Side-chain swaps in a minibinder against a cupredoxin family protein

The target is a cupredoxin family copper-binding protein from Alphaproteobacteria.

Target sequence: MVTVASVTRAAAPPAAAAVRIDNFTFKDPVVTVKPGTTVTWTNGDDIPHTVVSKDGAFKSKVLDTGDRFSFTFAKPGKFGYYCSLHPHMTGTIIVRA

Starting binder sequence: GKPIMLAIKQVGDGPLLALYMYDNKLYISIVPLEEEEKYEKHLKKYLPKDPKKRKIYKKINKETEEFVKKNKNLEEAKKFAKKLGEKYLKELLQ

Folding the sequences together gives this model.
Amino acid sequence: MVTVASVTRAAAPPAAAAVRIDNFTFKDPVVTVKPGTTVTWTNGDDIPHTVVSKDGAFKSKVLDTGDRFSFTFAKPGKFGYYCSLHPHMTGTIIVRA
Amino acid sequence: GKPIMLAIKQVGDGPLLALYMYDNKLYISIVPLEEEEKYEKHLKKYLPKDPKKRKIYKKINKETEEFVKKNKNLEEAKKFAKKLGEKYLKELLQ
């Protein structure tokens, strides 16, 4: 077992997270990130979906198969969102240090 | 499980109404008309293979079509589609 040490590995990873849209579901439906994280949703379904915040902070266009939408969460909080086309599809981004 | 689209029909000259089943529950989607082809493709791709369920699918589609030809009110179409889905839900879940 060889440990690979990188000076920048722990200190400065890009603040990024991914949510896959699959089978009419946001996976994972609850994601916790740090302030400054960019979250990217990718539509893996053959049906279009949207990503719309409950508080009005973001609203994607219609995302066809393979399309992506990103939003950067600057402030701590709980941010609920949903697919405007499929009301059962909900998710939450929890932002905390 | 995969969502099953039970009916997809335009209401009047307005949006599409899609009745679908996911996780043994019925849902209604109101969809821009320009997405019709994608929804129709999904419906065809995931039709139930069981002949009994396919007959139920055909009944739901026909009854929804007949209703929306006569009724342009979106809220009435939503109520009809929900009642129609509930009528057949037990058979669909068998």

All structures and binding outcomes described here are computed predictions, not measurements.

1. The first step is K2R/K38H. Binder Lys2, in a loop, grazes target Asn23, while Lys38, in helix 1, lies against target Pro48 and forms a salt bridge with Asp64. The predicted effect is neutral, and the starting design remains the running best. His38 keeps the Pro48 contact without the salt bridge, which suggests that this charge pair is dispensable. Binder Tyr46 also replaces His42 in hydrogen bonding to target Asp46.

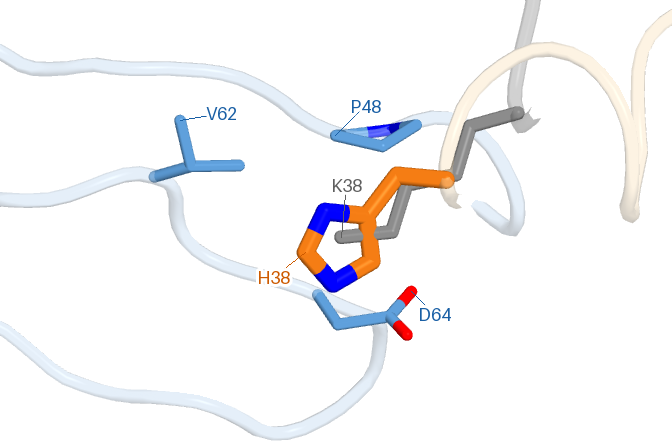
K38H near target Pro48, Val62 and Asp64, with the old binder laid onto the new pose (old side chain gray, new one orange, target residues blue). Each close-up shows one of several predicted models, with close polar atoms joined by dashes; the description keeps to bonds found in a majority of the models.

2. S29I replaces a serine in binder strand 3 that hydrogen bonds to the backbone of target Leu85. The result is a large predicted loss, and Ser29 stays. The variant cannot be placed reliably on the target. Isoleucine has no hydroxyl to make the bond, and its branched side chain probably crowds the target backbone.

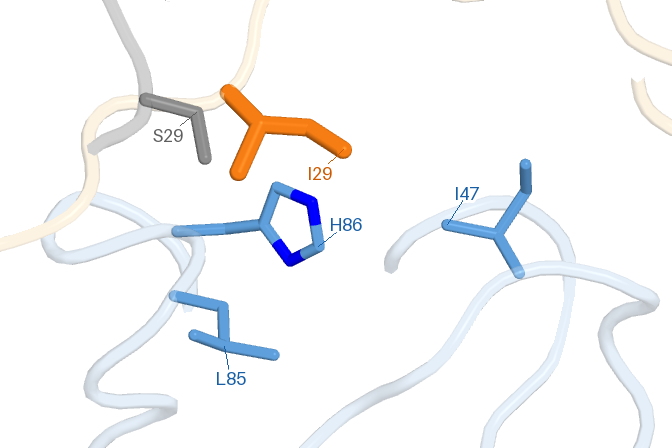
S29I with target Ile47, Leu85 and His86.

3. Y22F removes the hydroxyl from binder Tyr22, a strand 2 residue that hydrogen bonds to target Thr25 and rests against His88. This gives a predicted gain and becomes the running best. Phe22 keeps the His88 contact and gives up the bond. The ring seems to be the useful part, and the hydroxyl may not repay the cost of shedding its water.

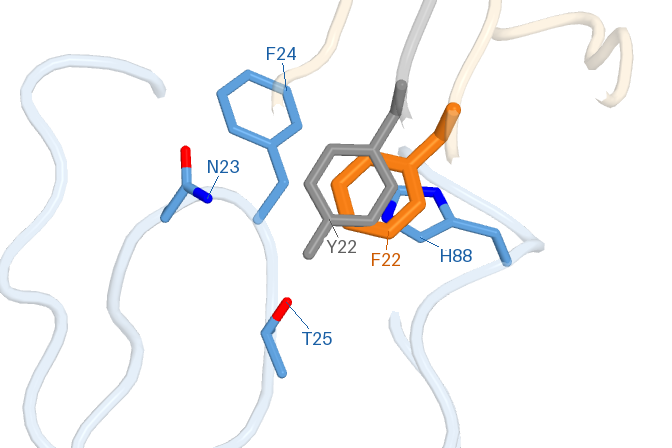
Y22F beside target Asn23, Phe24, Thr25 and His88.

4. K2Q/F22T changes binder Lys2, at the fringe of target Asn23, and the new Phe22, which lies against target His88. The predicted effect is negative, so neither swap is kept. Gln2 still grazes Asn23, Thr22 still reaches His88, and binder Glu35 picks up target Val62. Threonine probably covers the histidine less well than a ring does, although the swaps are not tested separately.

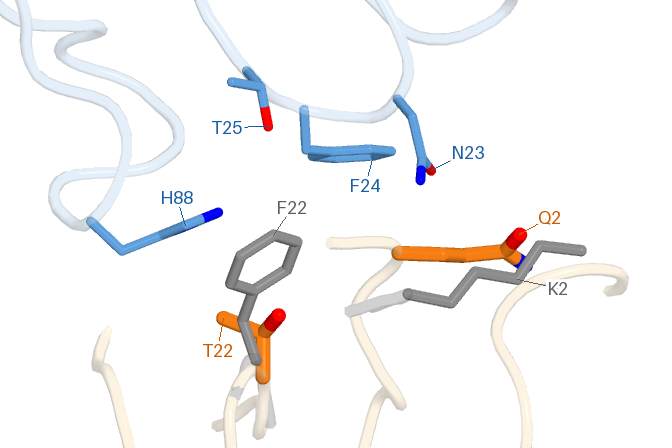
K2Q/F22T with target Asn23, Phe24, Thr25 and His88.

5. The next step is Y20W/K38Y. Binder Tyr20, in strand 2, lies across target His86, Pro87 and His88 and hydrogen bonds to His88, while binder Lys38 meets target Pro48 and Asp64. A large predicted loss follows, and the pair is dropped. No dependable binding mode emerges. Tryptophan lacks the tyrosine hydroxyl and may be too wide for this site, but a bulky Tyr38 could also be responsible.

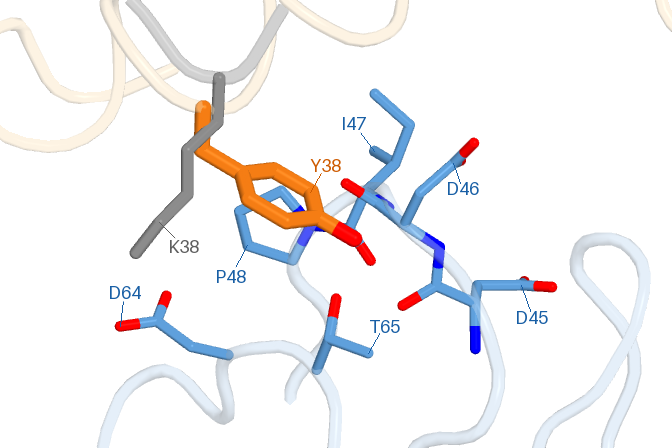
K38Y, with the variant laid onto the earlier design's pose, near target Asp45, Asp46, Ile47, Pro48, Asp64 and Thr65.

6. Binder Lys45, in helix 1, forms a salt bridge with target Asp46, and K45M substitutes an uncharged chain of similar length. The predicted effect is strongly negative, and Lys45 is retained. The modelled complex becomes uncertain. Because methionine preserves much of the shape of lysine, the missing positive charge is the likely cause.

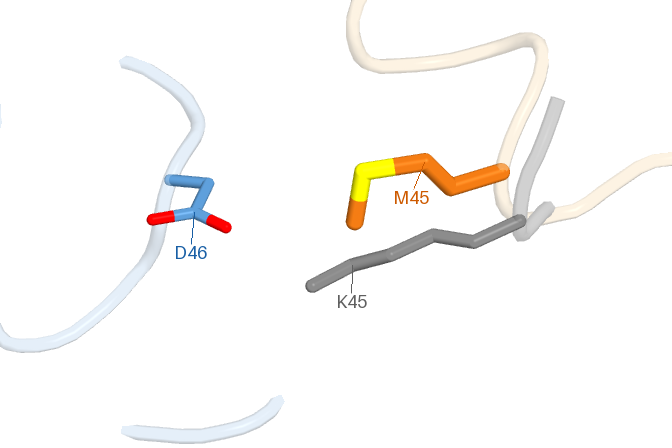
K45M opposite target Asp46.

7. Y39L alters binder Tyr39, in helix 1, which sits against target Ile47 and Pro48 and hydrogen bonds to His86. The swap brings a large predicted loss and is discarded. The binder has no well-defined placement afterwards. Leucine is hydrophobic, but it presumably cannot link the two target loops as a long ring tipped with a hydroxyl does.

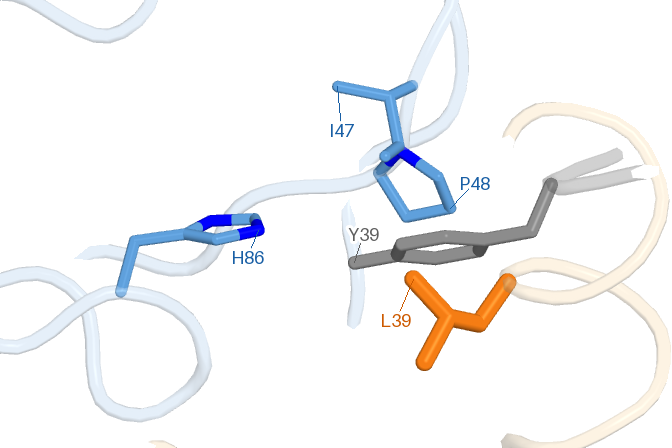
Y39L with target Ile47, Pro48 and His86.

8. E35F/K38V makes two positions in binder helix 1 hydrophobic. Both old residues touch target Pro48, with Glu35 close to the like charge of target Asp64 and Lys38 paired with that aspartate. The prediction is essentially unchanged, and the running best stands. Phe35 covers target Pro48 and Val62, and Val38 keeps the Pro48 contact. Added nonpolar contact and relief of repulsion may offset the lost salt bridge, or this patch may simply be tolerant.

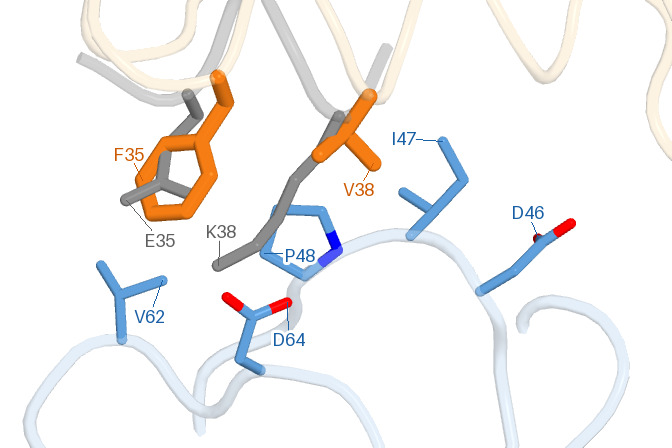
E35F/K38V near target Asp46, Ile47, Pro48, Val62 and Asp64.

9. Y39E puts an acid in place of binder Tyr39, the ring that spans target Ile47, Pro48 and His86. The predicted loss is large, and the tyrosine stays. No trustworthy complex is obtained. Glutamate would bring a charge against nonpolar side chains while offering them much less surface, which probably explains the result.

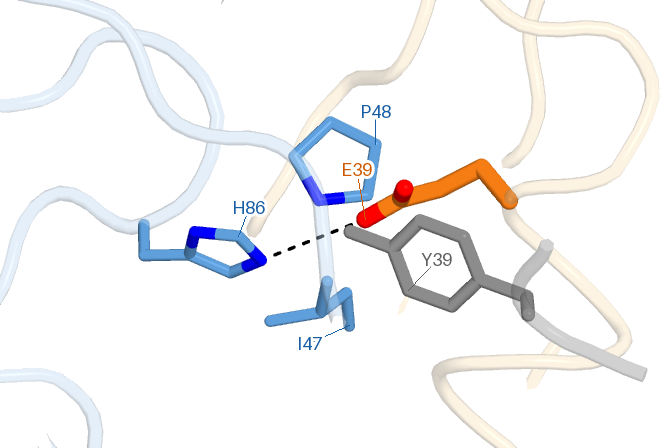
Y39E with target Ile47, Pro48 and His86.

10. A81L enlarges binder Ala81, a helix 3 residue with no consistent target contact. There is no clear predicted gain or loss, and the swap is not carried forward. Leu81 also stays off the target, as might be expected away from the interface. Binder Pro32 comes to rest on target Leu85, without evident benefit.

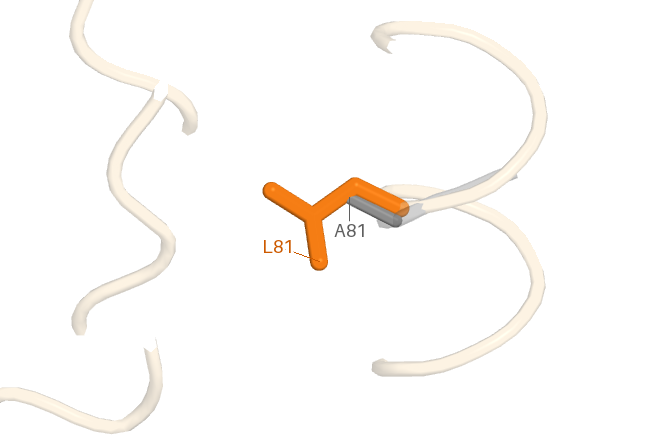
A81L, with no target residue near enough to be drawn.

11. P3E/H42Y changes binder Pro3, in strand 1 against target Phe24, and binder His42, a helix 1 residue that touches and hydrogen bonds to target Asp46. The predicted effect is neutral, leaving the running best as it is. Glu3 keeps the Phe24 contact and adds a backbone hydrogen bond to target Asn23. Tyr42 loses the bond to Asp46 but lies against target Phe24, Asp46 and Ile47. Binder Tyr20 and Phe22 also reach Phe24, so a richer set of contacts need not mean better predicted binding.

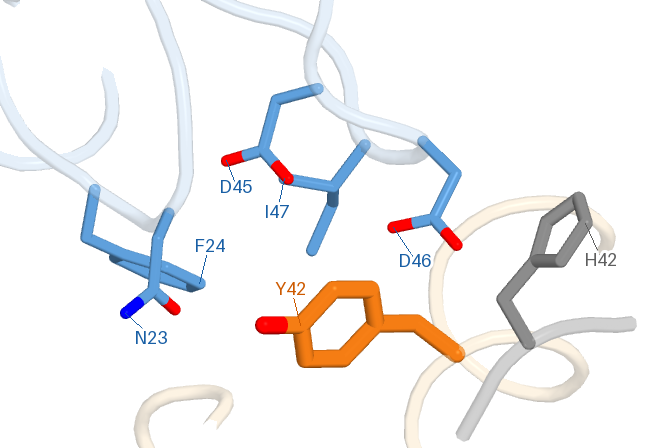
H42Y among target Asn23, Phe24, Asp45, Asp46 and Ile47.

12. Y39V places a short, branched side chain where binder Tyr39 meets target Ile47, Pro48 and His86. Its predicted effect is strongly negative, and it is set aside. The binding mode is again unresolved. Valine, leucine and glutamate all lack the phenol group, so the site appears to need its ring, its hydroxyl or both.

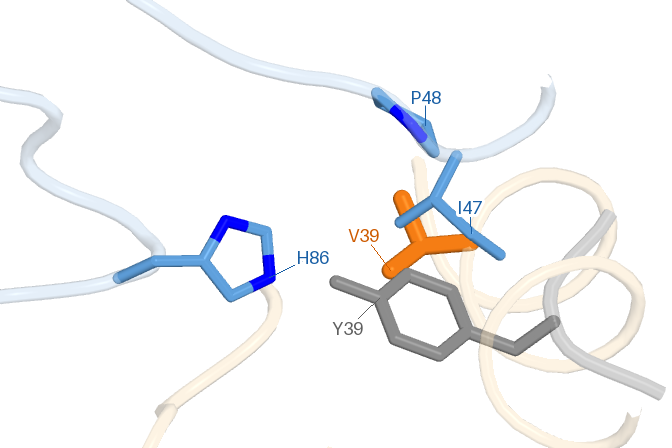
Y39V, with the variant laid onto the earlier design's pose, near target Ile47, Pro48 and His86.

13. A18Q/E40L changes binder Ala18, in strand 2, and Glu40, in helix 1, neither of which steadily touches the target. The step yields a large predicted gain, and both swaps enter the running best. Gln18 hydrogen bonds to the backbone of target Leu85, while Leu40 makes no lasting contact. Binder Ser29 also gains target Pro87, and binder Glu35 gains Val62. The new bond is a plausible cause, but Leu40 could help by stabilizing the binder, and their contributions cannot be separated.

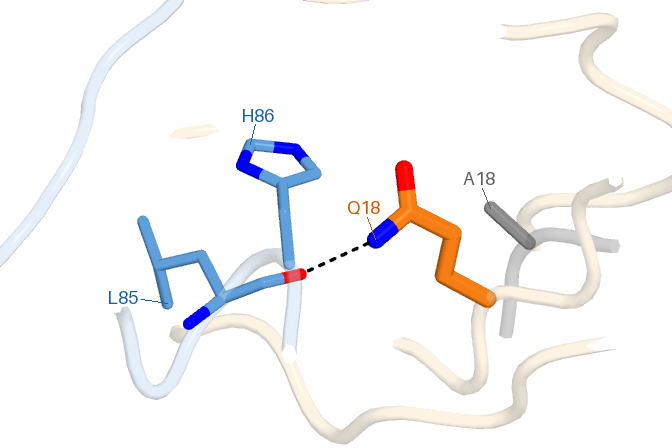
A18Q beside target Leu85 and His86.

14. P3F puts an aromatic ring at binder Pro3, which touches target Phe24. The predicted effect is positive, making this the running best. Phe3 contacts both Phe24 and His86 of the target. Binder Phe22 now meets Phe24 as Met5 leaves it, and binder Val31 reaches target Leu85. The phenyl ring probably fills the space between the target's rings better than proline does.

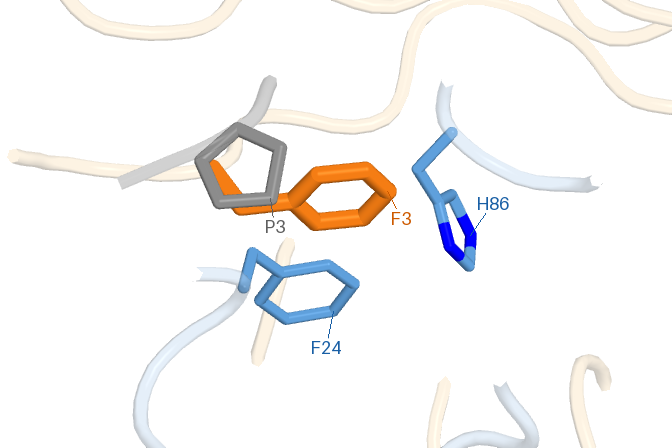
P3F with target Phe24 and His86.

15. F3V/F22L exchanges two binder rings for aliphatic side chains: Phe3 touches target Phe24 and His86, and Phe22 touches target Phe24 and His88. A predicted loss results, and both phenylalanines stay. Val3 gains contact and a backbone hydrogen bond with target Asn23 but loses His86, while Leu22 loses Phe24. Binder Gln18 shifts its bond from the Leu85 backbone to His86, and binder Tyr20 loses Pro87 and its bond to the His88 backbone. One or both rings may therefore help seat the neighbouring hydrogen bonds.

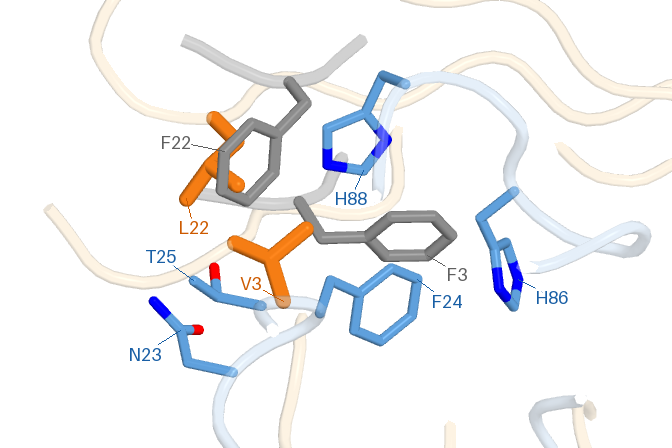
F3V/F22L with target Asn23, Phe24, Thr25, His86 and His88.

16. P32W replaces a binder loop proline that only brushes target Leu85. The predicted effect is negative, and Pro32 is kept. Trp32 finds no steady partner on the target. Binder Leu33 and Leu43 gain target Leu85 and Ile47, respectively, but binder Glu35 slips off Val62 and Lys38 no longer rests against Pro48 and Asp64. Replacing the rigid proline may reshape the loop and shift the helix that follows.

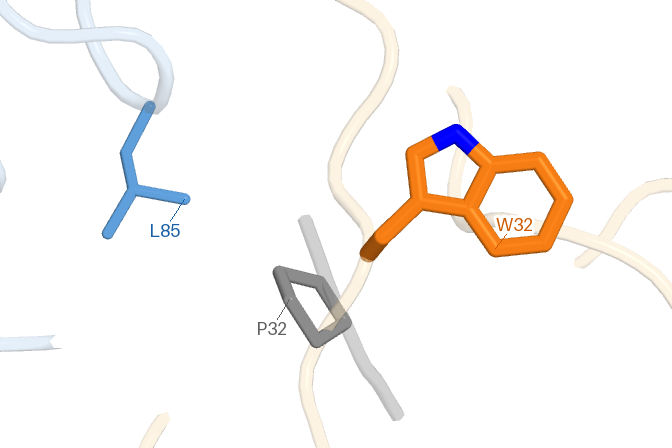
P32W near target Leu85.

17. Q18Y changes the binder glutamine that hydrogen bonds to the backbone of target Leu85. The outcome is a predicted loss, so Gln18 remains. Tyr18 instead touches and hydrogen bonds to target His86, and binder Ser29 gains a bond to the backbone of target Ser84. These contacts apparently do not make up for the fit of a flexible amide to the Leu85 backbone.

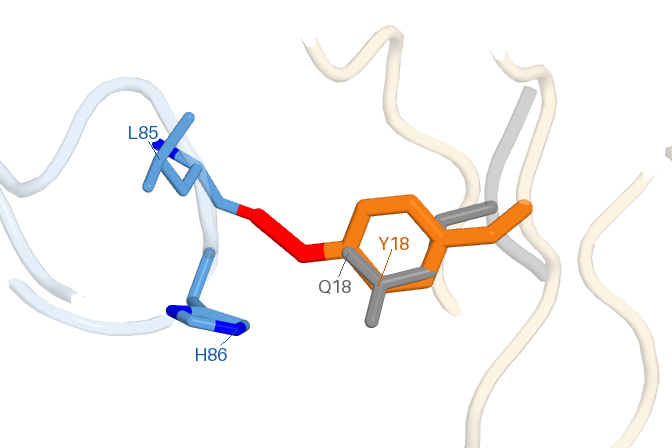
Q18Y beside target Leu85 and His86.

18. F3W/H42Y enlarges binder Phe3, which lies against target Phe24 and His86, and binder His42, which hydrogen bonds to target Asp46. The pair produces a large predicted loss and is not adopted. Both new rings keep the old neighbours and also reach target Ile47, but Tyr42 lacks the bond to Asp46, and binder Lys38 no longer rests against target Asp64. The contacts alone do not explain a loss this large. H42Y is tolerated alongside Glu3 in step 11, so Trp3 may be too big, either alone or together with Tyr42.

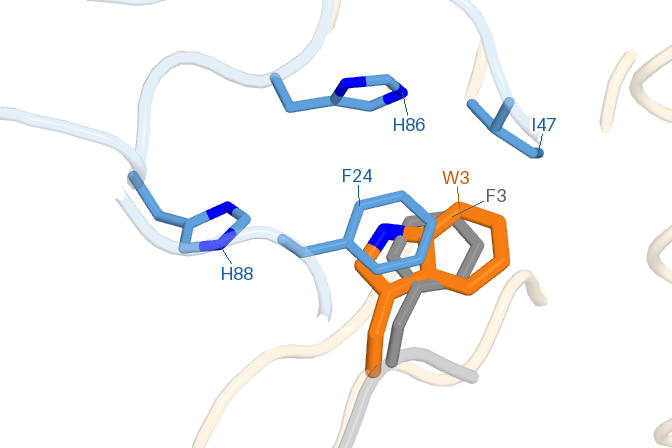
F3W with target Phe24, Ile47, His86 and His88.

The best design overall is that of step 14. It carries P3F/A18Q/Y22F/E40L, shows a large predicted gain over the start and has a confidently modelled interface.

Final binder sequence: GKFIMLAIKQVGDGPLLQLYMFDNKLYISIVPLEEEEKYLKHLKKYLPKDPKKRKIYKKINKETEEFVKKNKNLEEAKKFAKKLGEKYLKELLQ

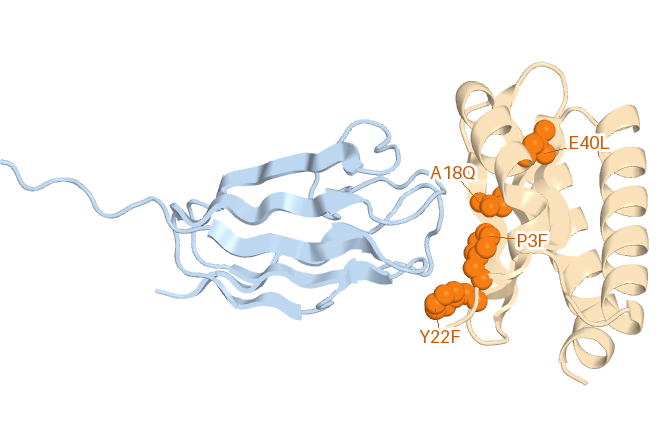
The whole final complex, with the target pale blue, the binder pale orange and the side chains that differ from the start as orange spheres.

The predictions favor a binder whose strands present aromatic rings to target Phe24, His86 and His88. Phenylalanine suits binder positions 3 and 22, and Tyr20 combines ring contact with hydrogen bonding to His88. Beside these rings, binder Gln18 and the small Ser29 supply polar groups to the backbone of target Leu85. On binder helix 1, the predictions favor Tyr39, linking target Ile47 and Pro48 to His86, and a positive charge at position 45, facing target Asp46. Binder positions 35 and 38 appear more permissive, and the salt bridge to target Asp64 seems optional.

The swaps to avoid are those that remove the phenol at binder position 39 or the charge at 45, or that put a bulky side chain at 29, tyrosine at 18 or tryptophan in place of Pro32. Tryptophan at 3 or 20 and nonaromatic residues at 22 also look unfavorable, although that evidence comes only from paired swaps. Overall, predicted binding to this target seems to depend more on well-sized rings and well-placed polar groups than on added bulk.